An asparagine on a loop of the single-stranded DNA-binding protein of Mesorhizobium japonicum lies where the heavy and light chains of a designed antibody Fv meet. The rest of this site on the SSB domain mixes hydrophobic patches with arginines and glutamates.

Target sequence: VNKVILVGNLGADPEIRRLNSGEPVVNIRIATSESWRDKNSGERKEKTEWHNVVIFNEGIAKVAEQYLKKGMKVYVEGQLQTRKWQDQTGADKYTTEVVLQRFRGEL

Starting Fv: VH: EVQLVQSGAEVKKPGSSVKVSCKASGGGGSYDFISWVRQAPGQGLEWMGVIDILNGDTDYAQKFQGRVTITADESTSTAYMELSSLRSEDTAVYYCARELFSFDKEYRIYWGQGTLVTVSS VL: NFMLTQPHSVSESPGKTVTISCTRSSGSIRDGYVQWYQQRPGSAPTTVIYRNSKRPSGVPDRFSGSIDSSSNSASLTISGLKTEDEADYYCQSYDHSVSEFVFGGGTKLTVL

The predicted pose of the binder on its target:
């Protein structure tokens, strides 16, 4: 099973691009935050993780384009997808994103 | 540099199947869509279908639905097109074409060299 | 389901300008992006225009693309014609209703 659920806030307005078909593809960045009490110091700790979310689902992409703004809290269901590439030095690099595939995903 | 290298020419009998490969290199860091397009002798281009090479999702032209299967091997960046129940009118050059999409880079589209499939009795 | 209609052939002299049309039979030409492909005899196609009007790197700026909603068509315009421009040219668009790309029938350009 490959399913990711994110609840968090948008770090910027959605970025929209289009395929040769004309279909929209939307990129959003979601911040999720976690807090806890440090066992040793008793201090409140907080950690924020940033997630790249790419939306190929046409219906969800249109909603995101029309309504989403920086700072909004969102719920996302998608799948992890990792792309391998090489940088200018020839070293292997990997980018992992949450993807809402066509006919899948929830926003 | 982006390259698309297709498998070699094939001669097939009616009723059999053919599987053509298309190995893609370069284009890392992009979403990668491989389409298959054929061209019968003296005829125009005809779109058959597409695959997202990273996740295996496909769309097929209705004309070929049920006879064509497009697959991918992400680890080798290779797409495959299999056409079954071959007839003489399936004699054509089969091309793969690659759409590379990213938010960071300019759009790129490339064509393979073509694979001749001859169907004869 | 729509068709893209191109003239069978066009011809023009070196140095002149030619326009190849691509007319959509139903729905709006604006509903999907138009690509243009060049195919020289015995060769694989290459892309000369994508997304209505954009040129891939390496394609000379004498190639241009446009769309016209009133005639429901796309156009490929080649200025300063050279003999190497002699080829078949295909337009392509996308049919969202059936999730298929559609090719035009092709236009043979002869440079006389």

All structures and effects are computed, not measured, and come from comparing predicted interfaces. Each mutant is judged against the template, the best design so far. Numbering is sequential along each chain; binder residues are marked heavy or light, and unmarked residues are the target's.

## Mutant 1: heavy 55, light 33

The swaps are heavy asparagine 55 to threonine and light tyrosine 33 to leucine. The asparagine hydrogen-bonds to Gln101, while the tyrosine lies against Arg18, Gly22 and that loop asparagine, Asn20. The pair is predicted to be strongly deleterious. No reliable binding arrangement emerges. Losing the broad ring against the loop is a plausible cause, though the swaps are not separated here.

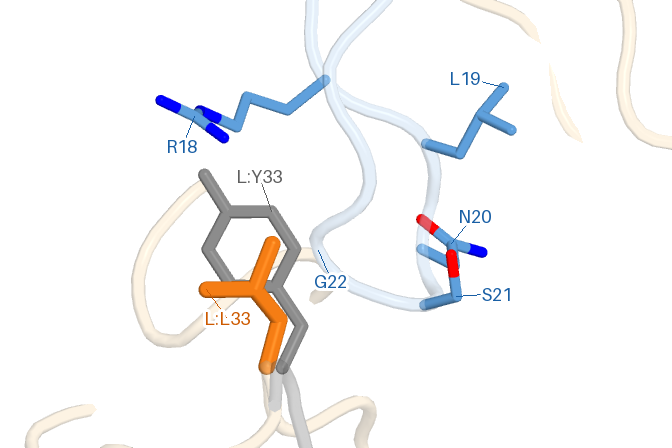
Light tyrosine 33 (gray) to leucine (orange), with target Arg18 through Gly22 in blue. These views use one predicted model apiece and draw its polar contacts as dashes; the discussion ignores those that don't recur across predictions.

## Mutant 2: heavy 104

Heavy aspartate 104 to lysine changes a residue with no lasting target contact. The swap is predicted to be beneficial, and this mutant becomes the template. The lysine only grazes Arg17, but the heavy Lys105 backbone gains a hydrogen bond to that arginine. Since like charges repel, a better-seated loop is likelier than direct attraction.

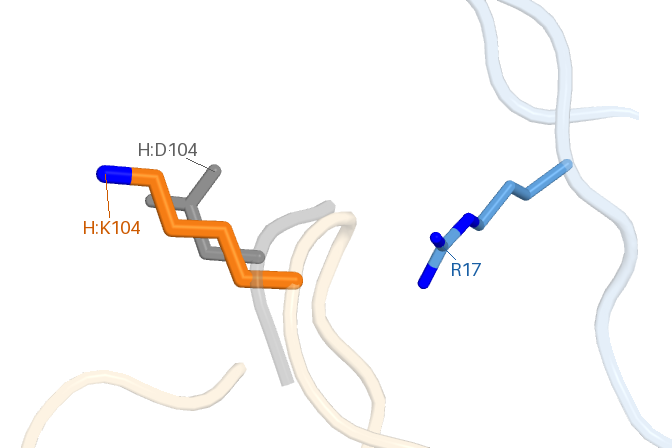
Heavy aspartate 104 to lysine, beside target Arg17.

## Mutant 3: heavy 104, light 94

Heavy lysine 104 to tryptophan accompanies light tyrosine 94 to serine. The lysine skims Arg17, and the tyrosine rests on Ser21 and Glu23. A severely deleterious effect is predicted, with no trustworthy model of the complex. Serine may leave the target loop unsupported, or tryptophan may disturb heavy CDR3.

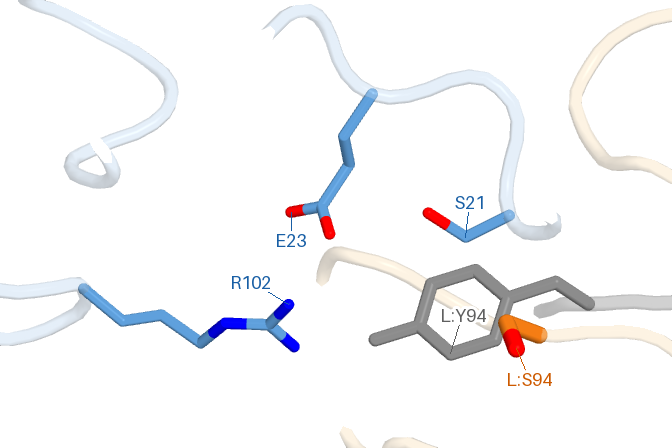
Light tyrosine 94 to serine, with target Ser21, Glu23 and Arg102.

## Mutant 4: heavy 52

Heavy aspartate 52 to leucine replaces a side chain that just reaches Gln101. It is predicted to be neutral, so the template stands. Leucine settles against Phe56, while heavy Phe33 shifts from Phe56 to Leu19 and heavy Leu54 leaves Arg83. Packing seems to be redistributed with little net gain.

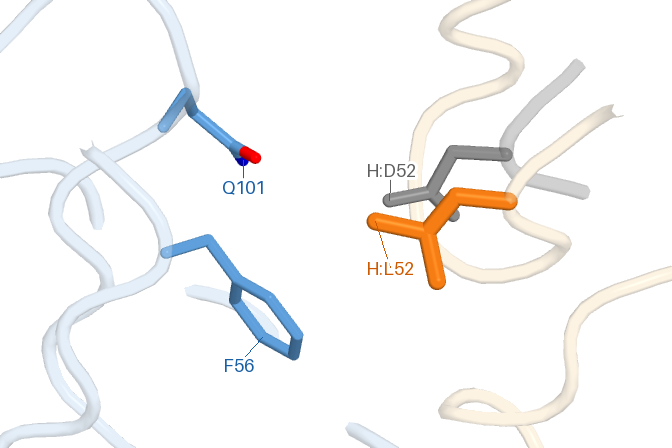
Heavy aspartate 52 to leucine, with target Phe56 and Gln101.

## Mutant 5: heavy 106

Heavy glutamate 106 to aspartate shortens a side chain lacking any consistent target partner. The prediction is neutral, and glutamate stays. Aspartate merely brushes Arg17; keeping the same charge at the periphery probably changes little.

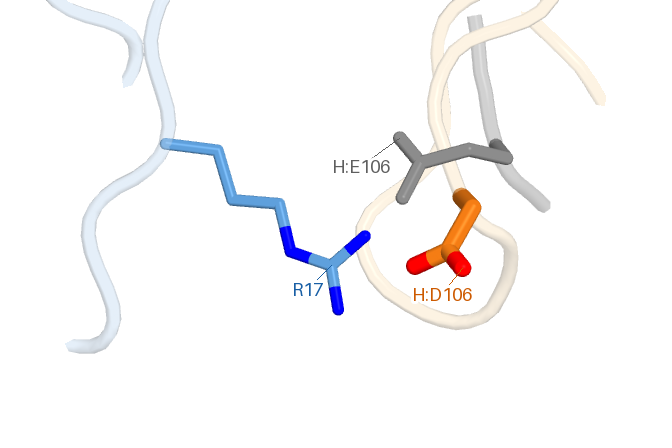
Heavy glutamate 106 to aspartate, near target Arg17.

## Mutant 6: heavy 54 and 55

Heavy leucine 54 to aspartate joins heavy asparagine 55 to threonine. The leucine leans on Gln81 and Arg83, and the asparagine bonds to Gln101. Together the swaps are predicted to be neutral and are not kept. Both new residues make only glancing contact with those partners, suggesting that these side chains bear little load.

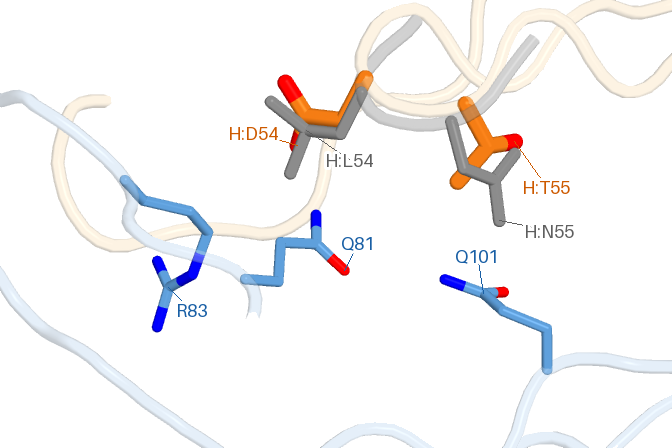
Heavy leucine 54 to aspartate and asparagine 55 to threonine, with target Gln81, Arg83 and Gln101.

## Mutant 7: heavy 99, light 33

Here the swaps are heavy glutamate 99 to alanine and light tyrosine 33 to glutamine. Both original residues press on Asn20, and the glutamate hydrogen-bonds to its backbone. The combination is predicted to be strongly deleterious. The Fv can no longer be placed with confidence, perhaps because the loop loses support from both chains at once.

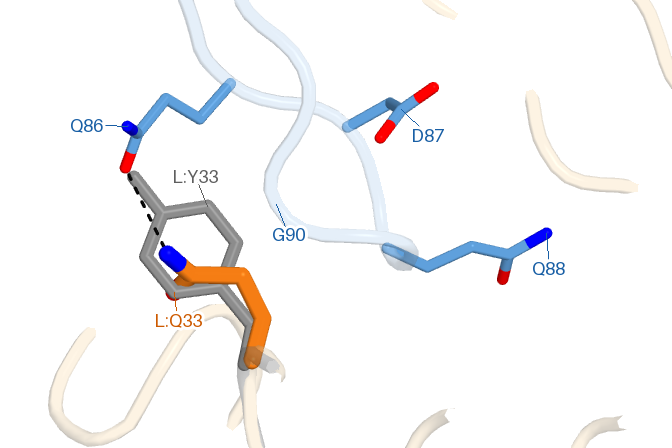
Light tyrosine 33 to glutamine, with the old binder overlaid on the new pose near target Gln86, Asp87, Gln88 and Gly90.

## Mutant 8: heavy 33, light 96

Heavy phenylalanine 33 to tryptophan and light histidine 96 to tyrosine enlarge two rings. The phenylalanine touches Phe56, and the histidine bonds to the Ser21 backbone. This mutant is predicted to be deleterious. Tryptophan spans Leu19, Phe56 and Arg102, and tyrosine bonds to the backbone of Gly22 and Glu23. However, heavy Asp59 loses its salt bridge to Arg102, so the added bulk may displace useful interactions.

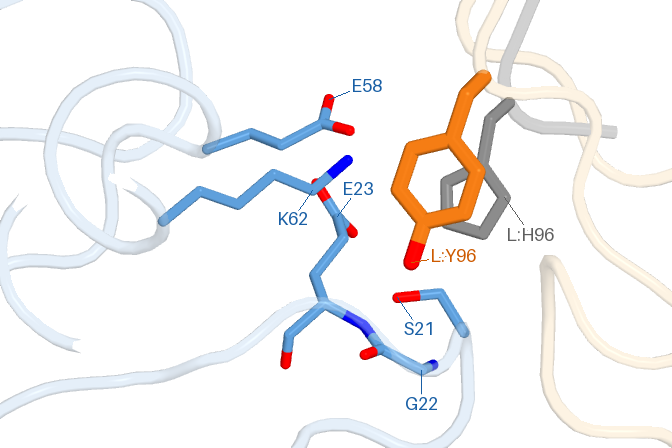
Light histidine 96 to tyrosine, with target Ser21, Gly22, Glu23, Glu58 and Lys62.

## Mutant 9: heavy 29, light 96

Heavy glycine 29 to lysine comes with light histidine 96 to arginine. The glycine backbone bonds to Arg83, and the histidine to the Ser21 backbone. The predicted effect is neutral, leaving the template unchanged. Lysine preserves the backbone bond and reaches Trp85. Arginine forms a salt bridge with Glu58 but approaches Lys62, whose repulsion may cancel the gain.

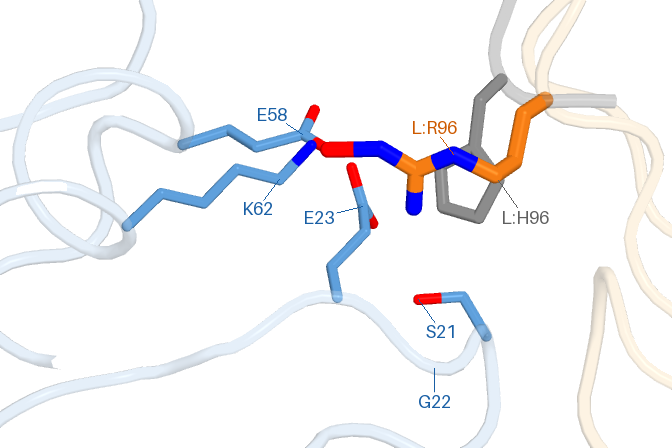
Light histidine 96 to arginine, with target Ser21, Glu58 and Lys62.

## Mutant 10: heavy 55 and 101

Heavy asparagine 55 to leucine is paired with heavy phenylalanine 101 to tryptophan. The asparagine bonds to Gln101, while the phenylalanine sits against Arg17, Leu19 and Val25. The outcome is predicted to be deleterious. Both replacements touch more of the target, including Phe56, but heavy Tyr31 leaves Phe56 and heavy Glu99 loses its bond to the Asn20 backbone. Crowding is a reasonable inference.

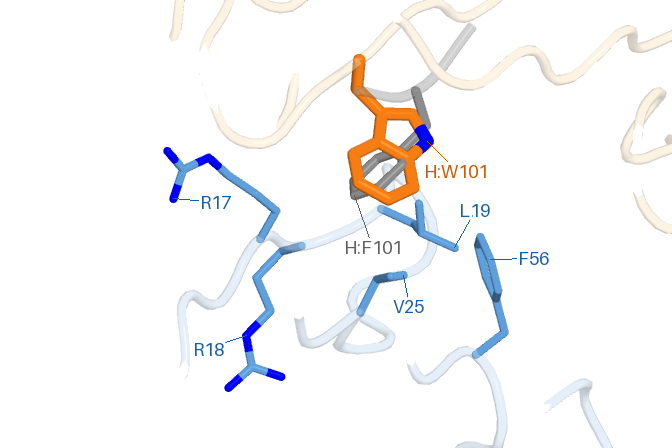
Heavy phenylalanine 101 to tryptophan, with target Arg17, Leu19, Val25 and Phe56.

## Mutant 11: light 96 and 99

The swaps are light histidine 96 to phenylalanine and light serine 99 to arginine. The histidine bonds to the Ser21 backbone, and the serine scarcely meets Arg102. The pair is predicted to be slightly beneficial, and both enter the template. Phenylalanine lies over Gly22 and Glu23, while arginine forms a salt bridge with Glu23. The arginine's closeness to positively charged Arg102 may limit the benefit.

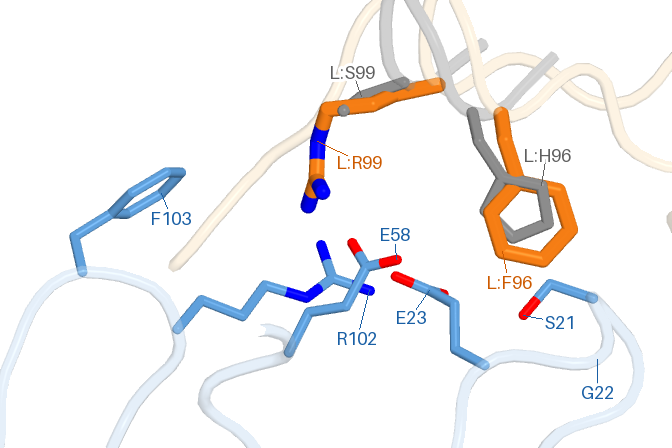
Light histidine 96 to phenylalanine and serine 99 to arginine, with target Gly22, Glu23 and Arg102.

## Mutant 12: light 51 and 96

Light arginine 51 to phenylalanine accompanies light phenylalanine 96 to lysine. The original arginine bonds to the Arg18 backbone, and the original ring covers Gly22 and Glu23. A mildly deleterious effect is predicted. The new ring meets Leu19 and Asn20, and lysine pairs with Glu58 close to Lys62. Lost hydrogen bonds to Arg17, Arg18 and Asn20 may outweigh these additions.

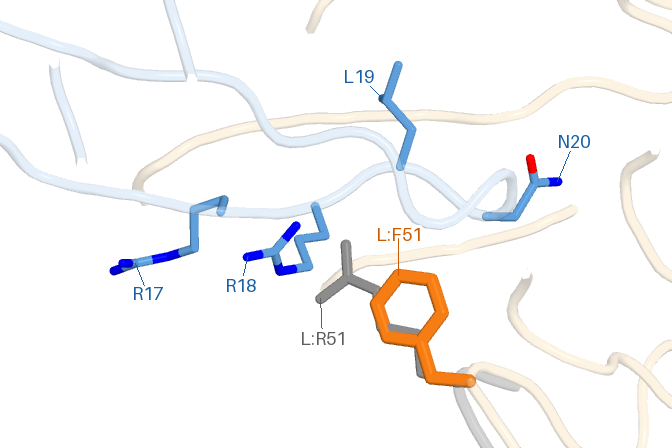
Light arginine 51 to phenylalanine, with target Arg17 through Asn20.

## Mutant 13: heavy 55

Heavy asparagine 55 to histidine alters the hydrogen-bond partner of Gln101. The swap is predicted to be neutral and is not retained. Histidine bonds to Gln81 and contacts Phe56, Val99 and Gln101, but extra contact here apparently adds little.

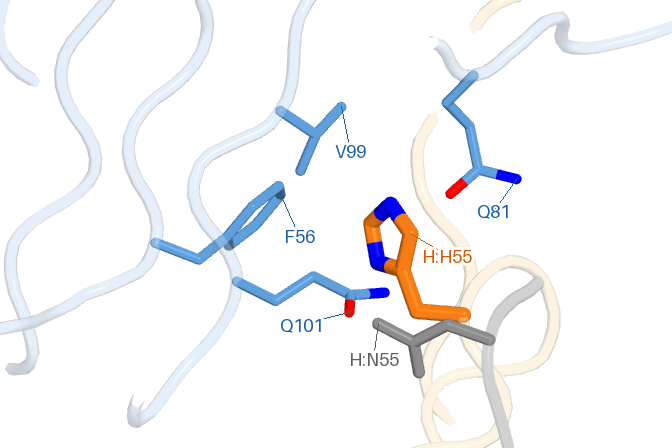
Heavy asparagine 55 to histidine, with target Phe56, Gln81, Val99 and Gln101.

## Mutant 14: heavy 107, light 99

Heavy tyrosine 107 to serine joins light arginine 99 to lysine. The tyrosine hydrogen-bonds to Asn20, and the arginine pairs with Glu23 beside Arg102. This mutant is predicted to be neutral, and the template holds. Both new side chains hardly engage the target. Neighbours may compensate, as heavy Ile109 reaches Asn20 and light Tyr94 bonds to Glu23.

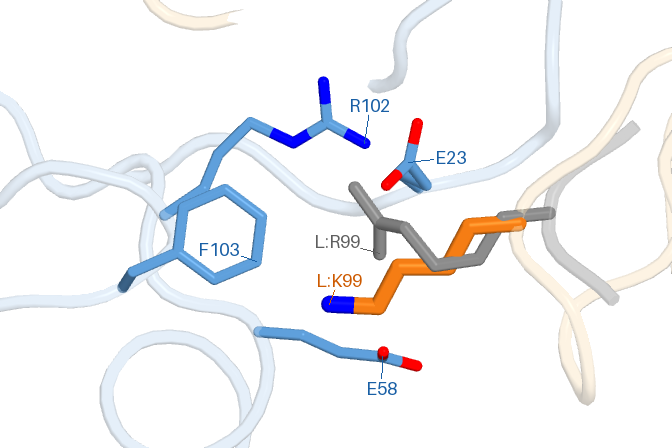
Light arginine 99 to lysine, with target Glu23, Glu58, Arg102 and Phe103.

## Mutant 15: heavy 55 and 108

Heavy asparagine 55 to threonine is combined with heavy arginine 108 to proline. The asparagine bonds to Gln101, whereas the arginine has no persistent target contact. The pair is predicted to be slightly beneficial, and both swaps are kept. Threonine grazes Gln81 and Gln101, and proline brushes Asn20. Heavy Phe101 now reaches Phe56, and heavy Tyr107 bonds to Asn20 through its backbone. Proline may reshape heavy CDR3, but neither swap can be credited alone.

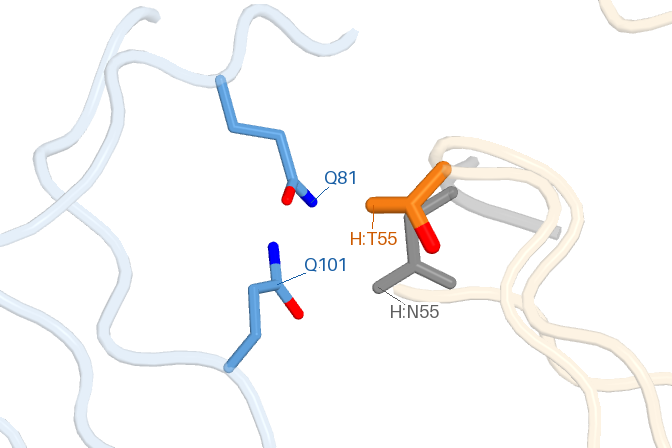
Heavy asparagine 55 to threonine, with target Gln81 and Gln101.

## What the target favors

Mutant 15 is the best design, carrying heavy Thr55, Lys104 and Pro108 with light Phe96 and Arg99. It is predicted to be far better than the start, with moderate confidence in the modelled interface.

Final Fv: VH: EVQLVQSGAEVKKPGSSVKVSCKASGGGGSYDFISWVRQAPGQGLEWMGVIDILTGDTDYAQKFQGRVTITADESTSTAYMELSSLRSEDTAVYYCARELFSFKKEYPIYWGQGTLVTVSS VL: NFMLTQPHSVSESPGKTVTISCTRSSGSIRDGYVQWYQQRPGSAPTTVIYRNSKRPSGVPDRFSGSIDSSSNSASLTISGLKTEDEADYYCQSYDFSVREFVFGGGTKLTVL

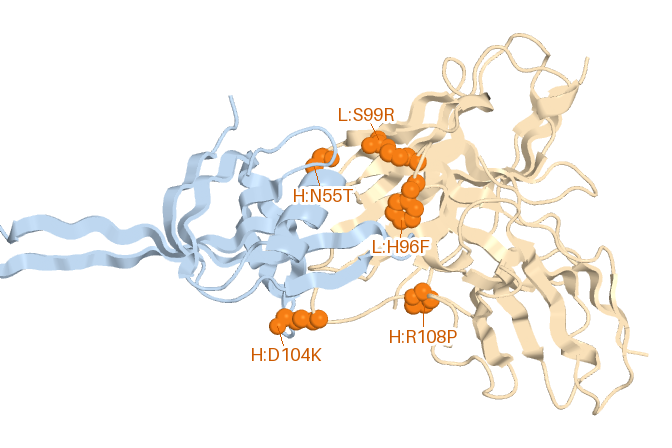
The final complex, with the target pale blue, the binder pale orange and side chains that differ from the start as orange spheres.

The predictions favor enclosing the Asn20 loop with aromatic rings and hydrogen bonds. Light Tyr33, Tyr94 and Phe96 supply the rings, while heavy Glu99, light Gln35 and light Arg51 offer polar groups to the target backbone. On the adjoining strands, heavy Phe101 and heavy Phe103 cover Arg17 and Val25, and nearby heavy Tyr31 and heavy Phe33 meet Phe56. Several of these roles rest on modelled contacts alone.

Lysine is favored over aspartate at heavy 104, the only benefit traced to a single swap. Heavy 52, 54, 55 and 106 appear tolerant, and positive charge at light 96, close to both Glu58 and Lys62, shows no advantage. On the evidence of paired swaps, the predictions disfavor replacing the light tyrosines at 33 and 94 with non-aromatic residues, removing the backbone bonds made by heavy Glu99 or light Arg51, and enlarging heavy 33 or 101 to tryptophan.